Side-chain changes in a minibinder designed against maltose O-acetyltransferase

Target, a maltose O-acetyltransferase sequence from Actinomycetes: MLAGELYRADDPELQAGLRRAAELQRRFNDGGDPAVLRELLGSVGEDAEVRPPLYVDYGSHVTIGPRAFLNYGAVLLDVAPITIGADAQIGPGVQLLTPTHPLDARLRDKWEAAEPITLHDNVWLGGG

Starting design, an 88-residue minibinder: SQERREKVQEVMELSIEIIVAIITMEATVEEAREVAQEIKERLREVVDPDDEELREVVEALEEAMESGDLPELRNALIWAYELAWRNQ

The predicted pose of the binder on its target:
Amino acid sequence: MLAGELYRADDPELQAGLRRAAELQRRFNDGGDPAVLRELLGSVGEDAEVRPPLYVDYGSHVTIGPRAFLNYGAVLLDVAPITIGADAQIGPGVQLLTPTHPLDARLRDKWEAAEPITLHDNVWLGGG
Amino acid sequence: SQERREKVQEVMELSIEIIVAIITMEATVEEAREVAQEIKERLREVVDPDDEELREVVEALEEAMESGDLPELRNALIWAYELAWRNQ
């Protein structure tokens, strides 16, 4: 999904993506298997570490750079792309929520907007 | 003010918990409605009652609870989270 575009929450193609991600994140969160993580996320850089649990909308719009570290409990709502730079250090329970809400009531019914989030290389975020 | 900050944090935590339950497909419609009702009530404790955005969020939550559509409810709950975050 491109930045700033509206989308319908009930779109069948988007629903299929959400179901795929729900299955994969349950599997990752059960055992922390890096192979499952790489299947769930769009890209996982070399030596990156993600501690379960991890929660995503699609997963496929998440890019994690090399050697980045995400502590447990991250919530990455990747309706729009989420990019985490190389060597980033992300504390427990961090929430990155790309969905935004249109203020125009005519667009509110079944439509959402979203903006991408980029955490640059070497960023350090504390928990929460 | 510390009490208010704690109440805001509680709204955000409740919202994330139910959002996660919805996206992992582990919430029933009834569970999501119950949590959404609680979030609606708590938002009124931490946001100015005359705030136009509060009115819109409450309406979105009520419409989604009535329809029982979990994707719609997720979207309203994300908005509730964002409103709480902006009011901390």
């Amino acid at each position: 999904m491109l930045a700033g575009e509206l989308y319908r929450a009930d779109d069948p193609e988007l629903q299929a993506g959400l179901r795929r991600a729900a299955e994969l994140q349950r599997r990752f969160n059960d055992g922390g298997d890096p192979a499952v993580l790489r299947e769930l996320l769009g890209s996982v850089g070399e030596d990156a570490e993600v501690r379960p649990p991890l929660y995503v909308d699609y997963g496929s719009h998440v890019t994690i750079g090399p050697r980045a570290f995400l502590n447990y409990g991250a919530v990455l709502l990747d309706v729009a792309p989420i990019t985490i730079g190389a060597d980033a250090q992300i504390g427990p329970g961090v929430q990155l929520l790309t969905p935004t809400h249109p203020l125009d009531a005519r667009l509110r019914d079944k439509w959402e907007a979203a903006e991408p989030i980029t955490l640059h290389d070497n960023v350090w975020l504390g928990g929460g | 003010s510390q009490e208010r900050r704690e109440k805001v944090q509680e709204v955000m935590e409740l919202s994330i918990e139910i959002i996660v339950a919805i996206i992992t497909m582990e919430a029933t419609v009834e569970e999501a409605r119950e949590v959404a009702q609680e979030i609606k009530e708590r938002l009124r404790e931490v946001v100015d009652p005359d705030d136009e955005e509060l009115r819109e969020v409450v309406e979105a939550l009520e419409e989604a609870m009535e329809s029982g559509d979990l994707p719609e409810l997720r979207n309203a709950l994300i908005w509730a989270y964002e409103l709480a975050w902006r009011n901390q």

The binder meets the site mainly through helices 1 and 4. Helix 1 lies against target Tyr55, Val75 and the helix bearing Ala22 and Arg26, while helix 4 reaches target Asp57, Leu77, Gln95, Leu97 and the loop around Pro99. All structures and outcomes here are computed predictions, not measurements of binding. Each design mutates the working design, the best so far, and is compared with it.

P71K + E72L, in helix 4, is predicted to be harmless, with no clear gain. Both original residues only graze the target, whereas Lys71 forms a salt bridge with target Glu112 and Leu72 rests against target Asp109. The starting design is retained.

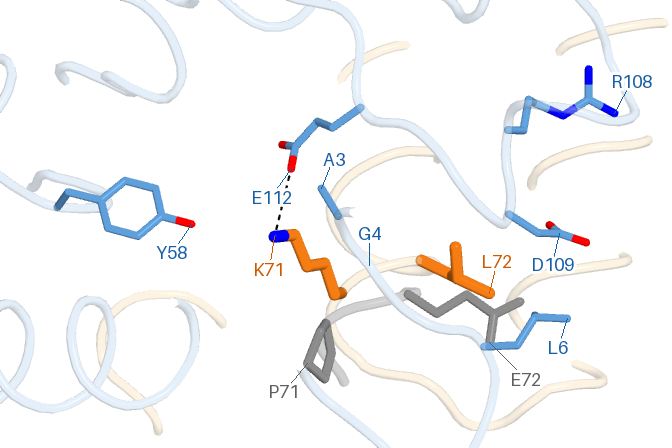
P71K + E72L near target Asp109 and Glu112, with old side chains gray, new ones orange and target residues blue. In every panel, a dashed line is a polar contact in that particular model; only those that persist from model to model count as bonds in the text.

R74A has a strongly negative predicted effect and is discarded. Arg74, in helix 4, bridges target Asp57 and Glu112, which alanine cannot do. The variant has no reliable bound pose, suggesting that this charge pairing anchors the binder.

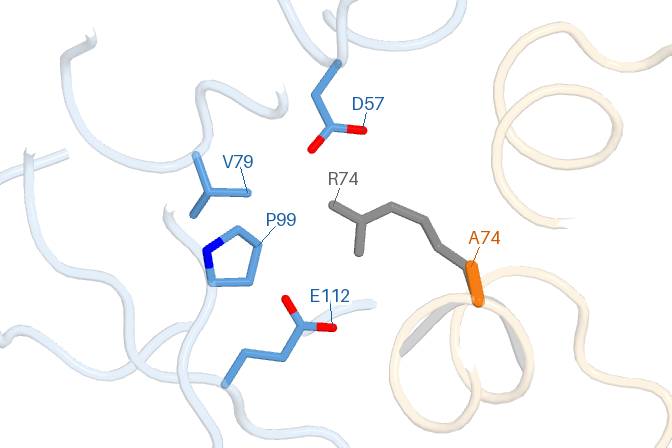
R74A, laid onto the earlier design's pose, with target Asp57 and Glu112.

T24Y + W79N is predicted to be very harmful and is dropped. Thr24, in helix 1, contacts target Gln25 and Tyr55 and makes a backbone hydrogen bond with Arg26. Trp79, in helix 4, lies against target His101 and Arg108. The complex is no longer modelled with confidence, perhaps through crowding by tyrosine or loss of the broad tryptophan ring.

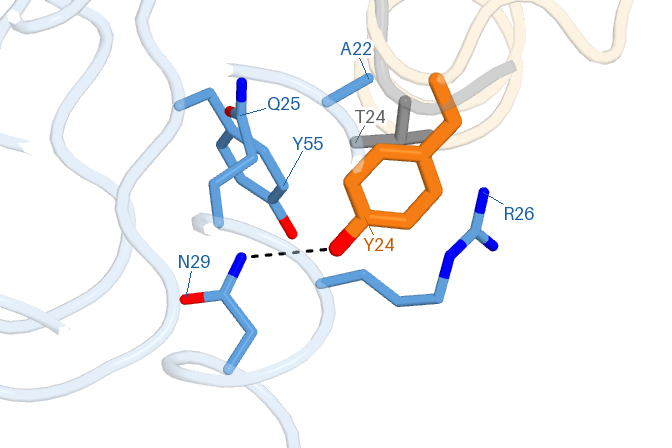
T24Y with target Gln25, Arg26 and Tyr55.

For M25E + N75S the predicted effect is positive, making this the working design. In the loop after helix 1, Met25 touches target Arg19 and Ala22; Glu25 keeps the Ala22 contact and forms a salt bridge with target Arg26. Ser75, in helix 4, preserves the asparagine's hydrogen bond to target Glu112 with less packing. The new bridge is a plausible cause, although the mutations are not separated.

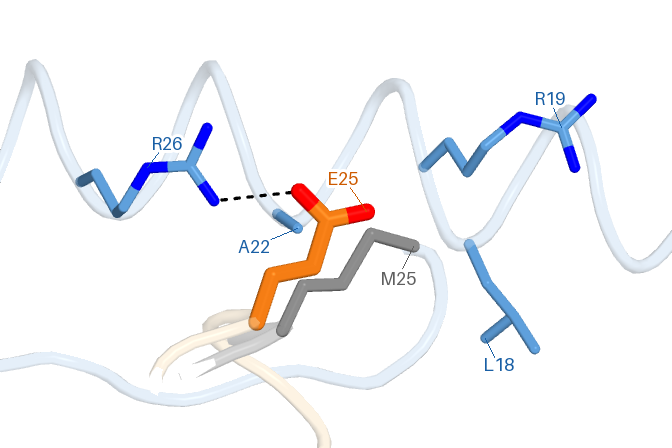
M25E with target Arg19, Ala22 and Arg26.

E72Q + R74N is predicted to be highly harmful and is not kept. In the working design, Glu72 pairs with target Lys110 and Arg74 with target Asp57. Neutral amides can form neither salt bridge, and no dependable pose emerges, echoing R74A.

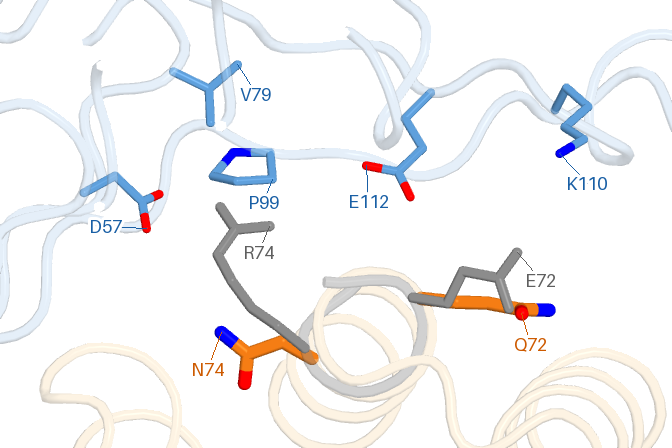
E72Q + R74N with target Asp57, Lys110 and Glu112.

R74K is predicted to be helpful and is carried forward. Lysine keeps the salt bridge to target Asp57, so the position appears to need a positive charge rather than arginine specifically. The contacts do not explain why lysine does better.

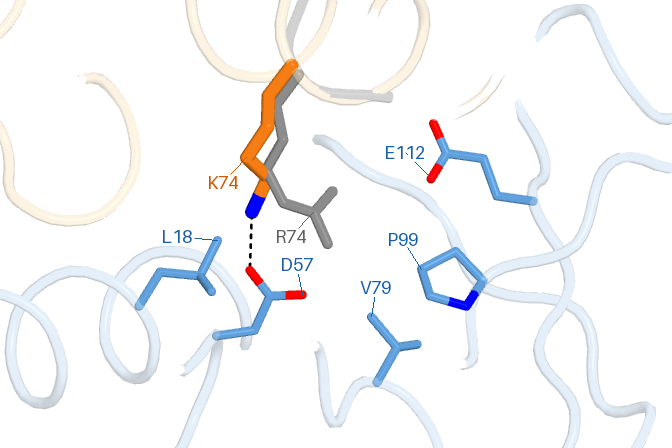
R74K with target Asp57 and Glu112.

The predicted effect of V20I + Y81L is negative, and the pair is rejected. Ile20, in helix 1, touches target Tyr55 and Val75 as valine does. Leu81, in helix 4, keeps target Leu97 but gives up the tyrosine's packing and hydrogen bond with target Gln95, possibly leaving that amide without a partner. Binder Thr24 also loses target Gln25.

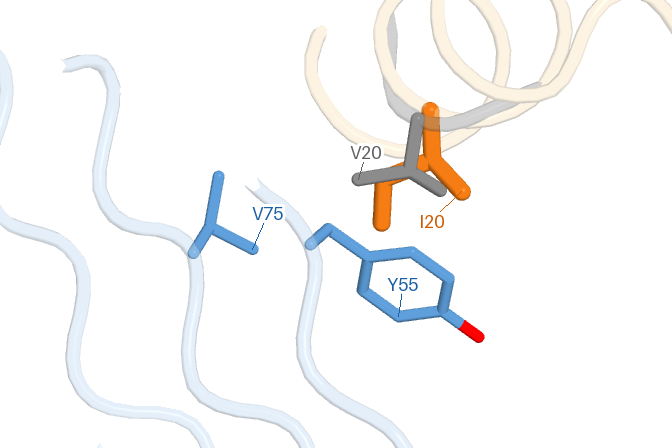
V20I with target Tyr55 and Val75.

P71E has a large negative predicted effect and is set aside. Proline skims target Gln15, and glutamate adds only a faint contact with target Leu18. Elsewhere, binder Glu63 approaches the like-charged target Asp109, while binder Val20 and Thr24 lose target Val75 and Gln25, respectively. Since lysine is tolerated here alongside E72L, the added negative charge may be what unsettles the fit.

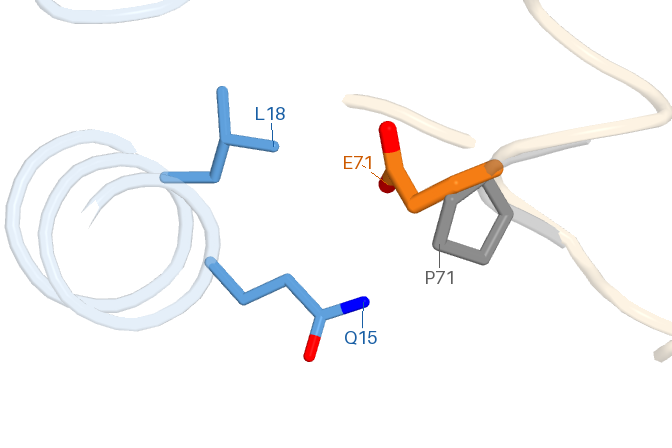
P71E with target Gln15 and Leu18.

V20I + D69N is predicted to be harmless but no better, so the working design stands. Ile20 again matches valine's contacts, and Thr24 again loses target Gln25. Loop residue Asp69 has no steady partner, whereas Asn69 hydrogen-bonds to target Asp10; binder Pro71 and Ser75 also gain contacts. This points to Y81L as the earlier liability, unless these gains mask a cost of isoleucine.

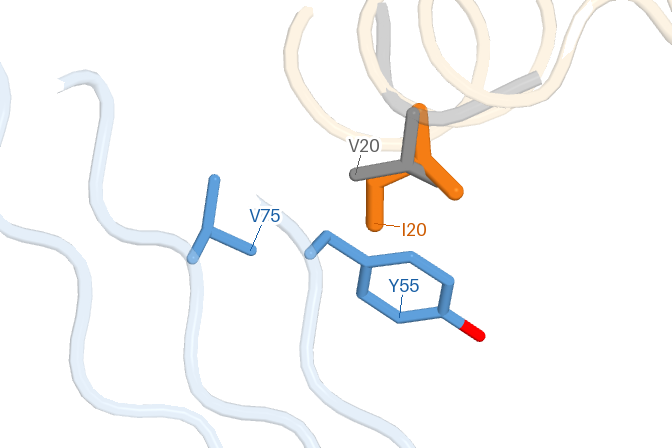
V20I with target Tyr55 and Val75.

I78V is predicted to be very harmful and is not adopted. Ile78, in helix 4, fits against target Leu77, Pro99 and His101, but valine, one carbon smaller, only brushes Leu77, Thr98 and Thr100. Binder Glu82 also loses its hydrogen bond to target His101. Despite some new packing elsewhere, helix 4 seems poorly seated in this background.

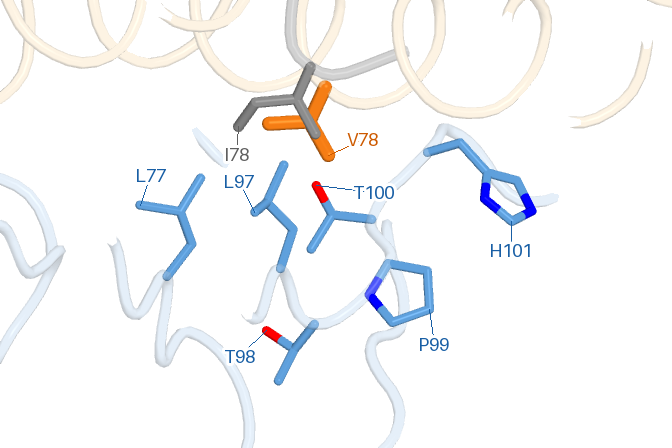
I78V with target Leu77, Pro99 and His101.

With E25W the predicted effect is negative, so glutamate stays. Tryptophan lies against target Arg19 and Ala22, as methionine did, but forfeits the bridge to target Arg26. The pose shifts, and binder Thr24 and Ile78 each lose a contact. Charge pairing appears more useful here than bulk.

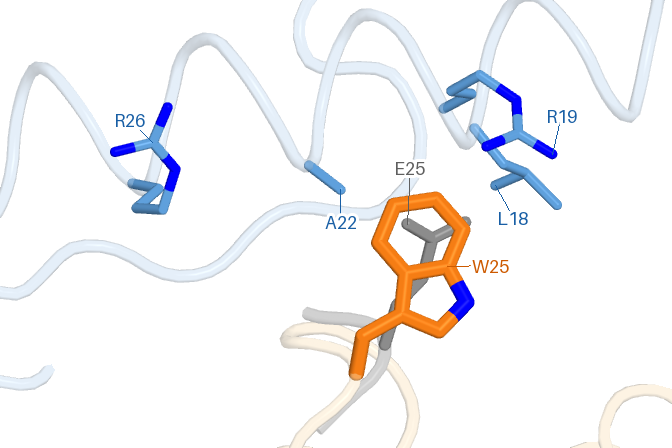
E25W with target Arg19, Ala22 and Arg26.

M65R + W85Q is predicted to be helpful and becomes the working design. Neither position, in helices 3 and 4 respectively, touches the target steadily before or after, so contacts do not explain the gain. Replacing hydrophobic side chains with polar ones may suit the binder's own surface.

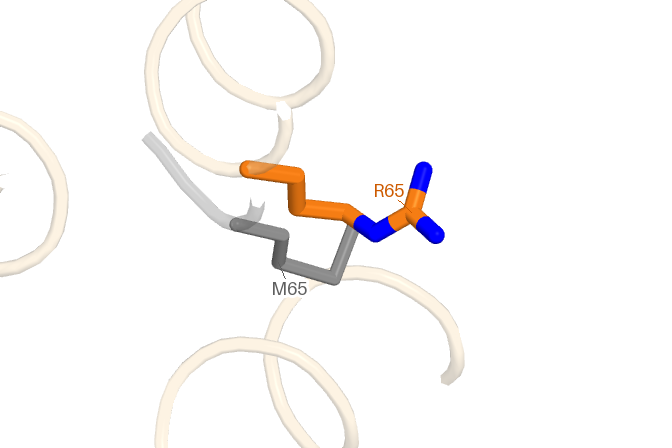
M65R, with no target residue close enough to be drawn.

I78V + Y81L has a positive predicted effect and is carried forward, although each mutation appeared in an earlier setback. Val78 now retains the isoleucine's packing against target Leu77 and Pro99, and Leu81 retains target Leu97. The tyrosine's hydrogen bond to target Gln95 disappears, but binder Gln85 supplies one. Binder Glu56 and Trp79 gain target Leu103, while binder Val20 loses target Val75. The two smaller side chains may let helix 4 settle differently, with the newly available Gln85 taking over the polar role.

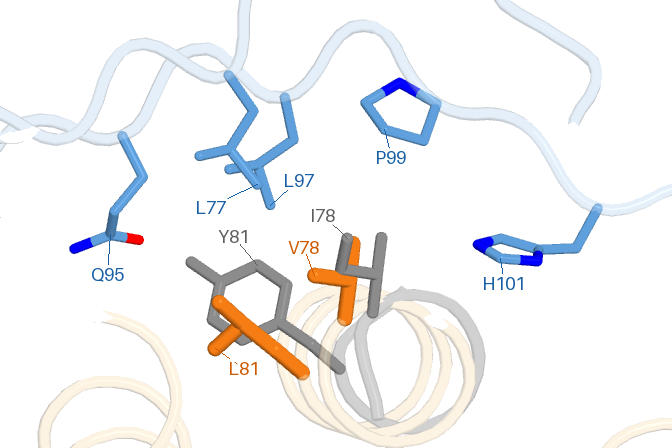
I78V + Y81L with target Leu77, Gln95, Leu97 and Pro99.

E53Q + E56P, in helix 3, is predicted to be harmless, and the working design is unchanged. Position 53 grazes target Leu103 as either residue, and Pro56 packs against it as glutamate does. This nonpolar contact apparently needs neither charge.

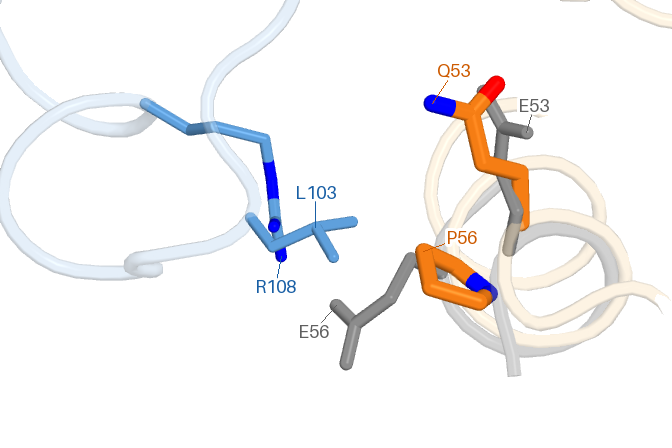
E53Q + E56P with target Leu103 and Arg108.

K74F + E82N has a strongly negative predicted effect and is rejected. Phe74 exchanges the salt bridge with target Asp57 for packing against target Leu77. Asn82, in helix 4, bonds to the backbone of target Pro99 and Thr100 in place of the glutamate's partner, His101. Other contacts rearrange, including the loss of binder Glu56 and Trp79 from target Leu103. The result fits a need for charge at position 74, though E82N may contribute.

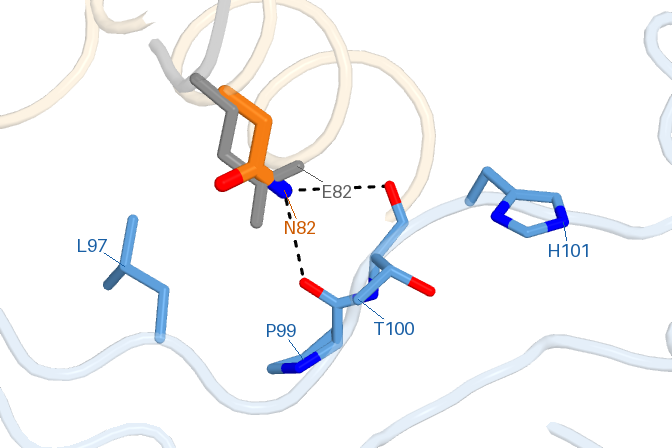
E82N with target Pro99, Thr100 and His101.

V20L + I23A, in helix 1, is predicted to be severely harmful and is discarded. Val20 rests on target Tyr55, while Ile23 lightly touches several target residues, including Val56 and Leu77. The variant has no trustworthy pose; leucine may fit poorly, or alanine may leave a gap.

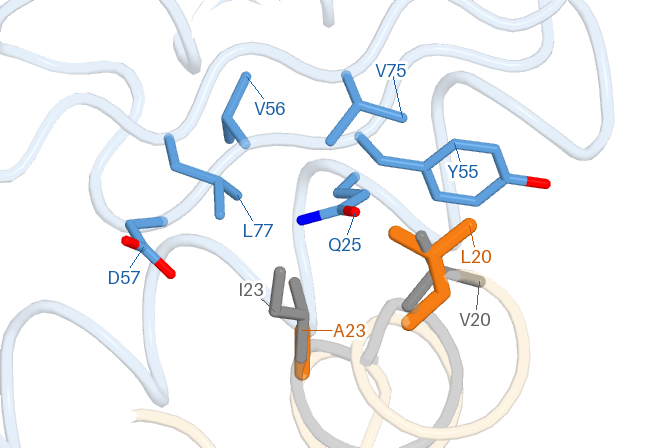
V20L + I23A with target Tyr55, Val56, Val75 and Leu77.

The predicted effect of S75R + W79L is large and negative, so neither is kept. Ser75 only skims target His101, whereas Arg75 contacts target Ala9 and bridges to target Glu112. Leu79, however, loses the tryptophan's packing against target His101 and Leu103 and merely grazes Thr100. Binder Thr24, Glu56 and Val78 also lose contacts. The added bridge seems unable to offset the lost packing.

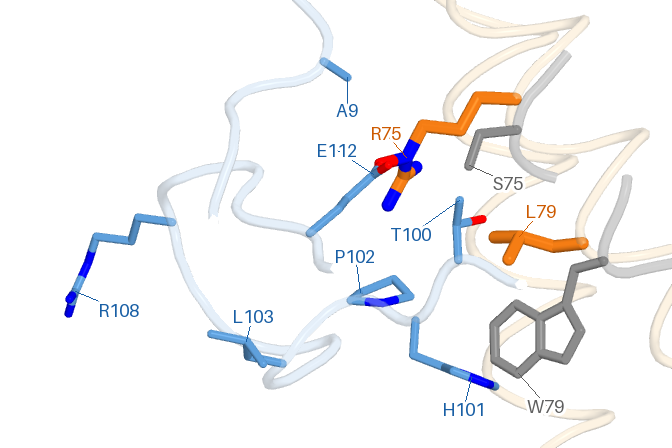
S75R + W79L with target Ala9, His101, Leu103 and Glu112.

V20T + E25K is predicted to be very harmful and is dropped. Threonine puts a hydroxyl where valine meets target Tyr55, and lysine puts a positive charge where glutamate pairs with target Arg26. Either could explain why the binder can no longer be placed with confidence.

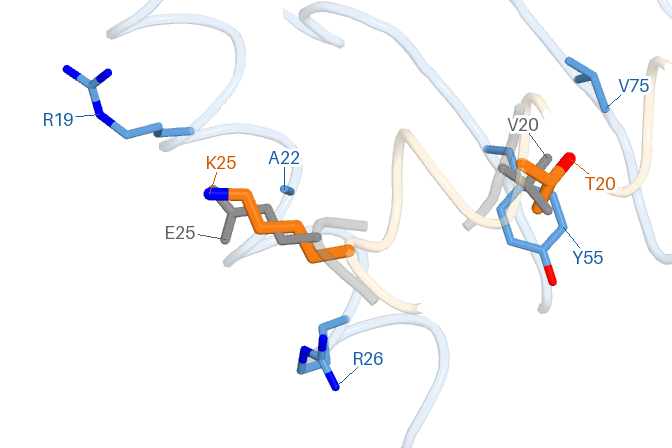
V20T + E25K with target Arg26 and Tyr55.

The best design overall carries M25E + M65R + R74K + N75S + I78V + Y81L + W85Q. Its modelled interface is confident, and it is predicted to be far better than the start.

Final design: SQERREKVQEVMELSIEIIVAIITEEATVEEAREVAQEIKERLREVVDPDDEELREVVEALEEARESGDLPELKSALVWALELAQRNQ

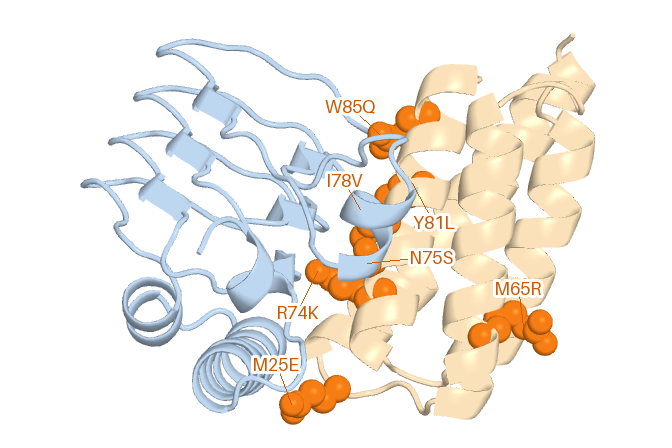
The final complex, with the target pale blue, the binder pale orange and side chains that differ from the start as orange spheres.

The predictions favor a binder with two complementary charges: a positive residue at position 74, preferably lysine, facing target Asp57, and glutamate at 25 facing target Arg26. They also favor nonpolar packing, with valine or isoleucine at 20 against target Tyr55, an aliphatic residue at 78 against target Leu77 and Pro99, and tryptophan at 79 against target His101 and Leu103. Target Gln95 appears to want a hydrogen-bond partner, either Tyr81 or Gln85. Val78 and Leu81 are favored only together, in a background containing Arg65 and Gln85.

The predictions argue against an uncharged residue at 74, glutamate at 71 and tryptophan at 25. Binder Ile23, Thr24 and Glu82 are best left in place, although that evidence, like the evidence for Trp79, comes only from paired mutations.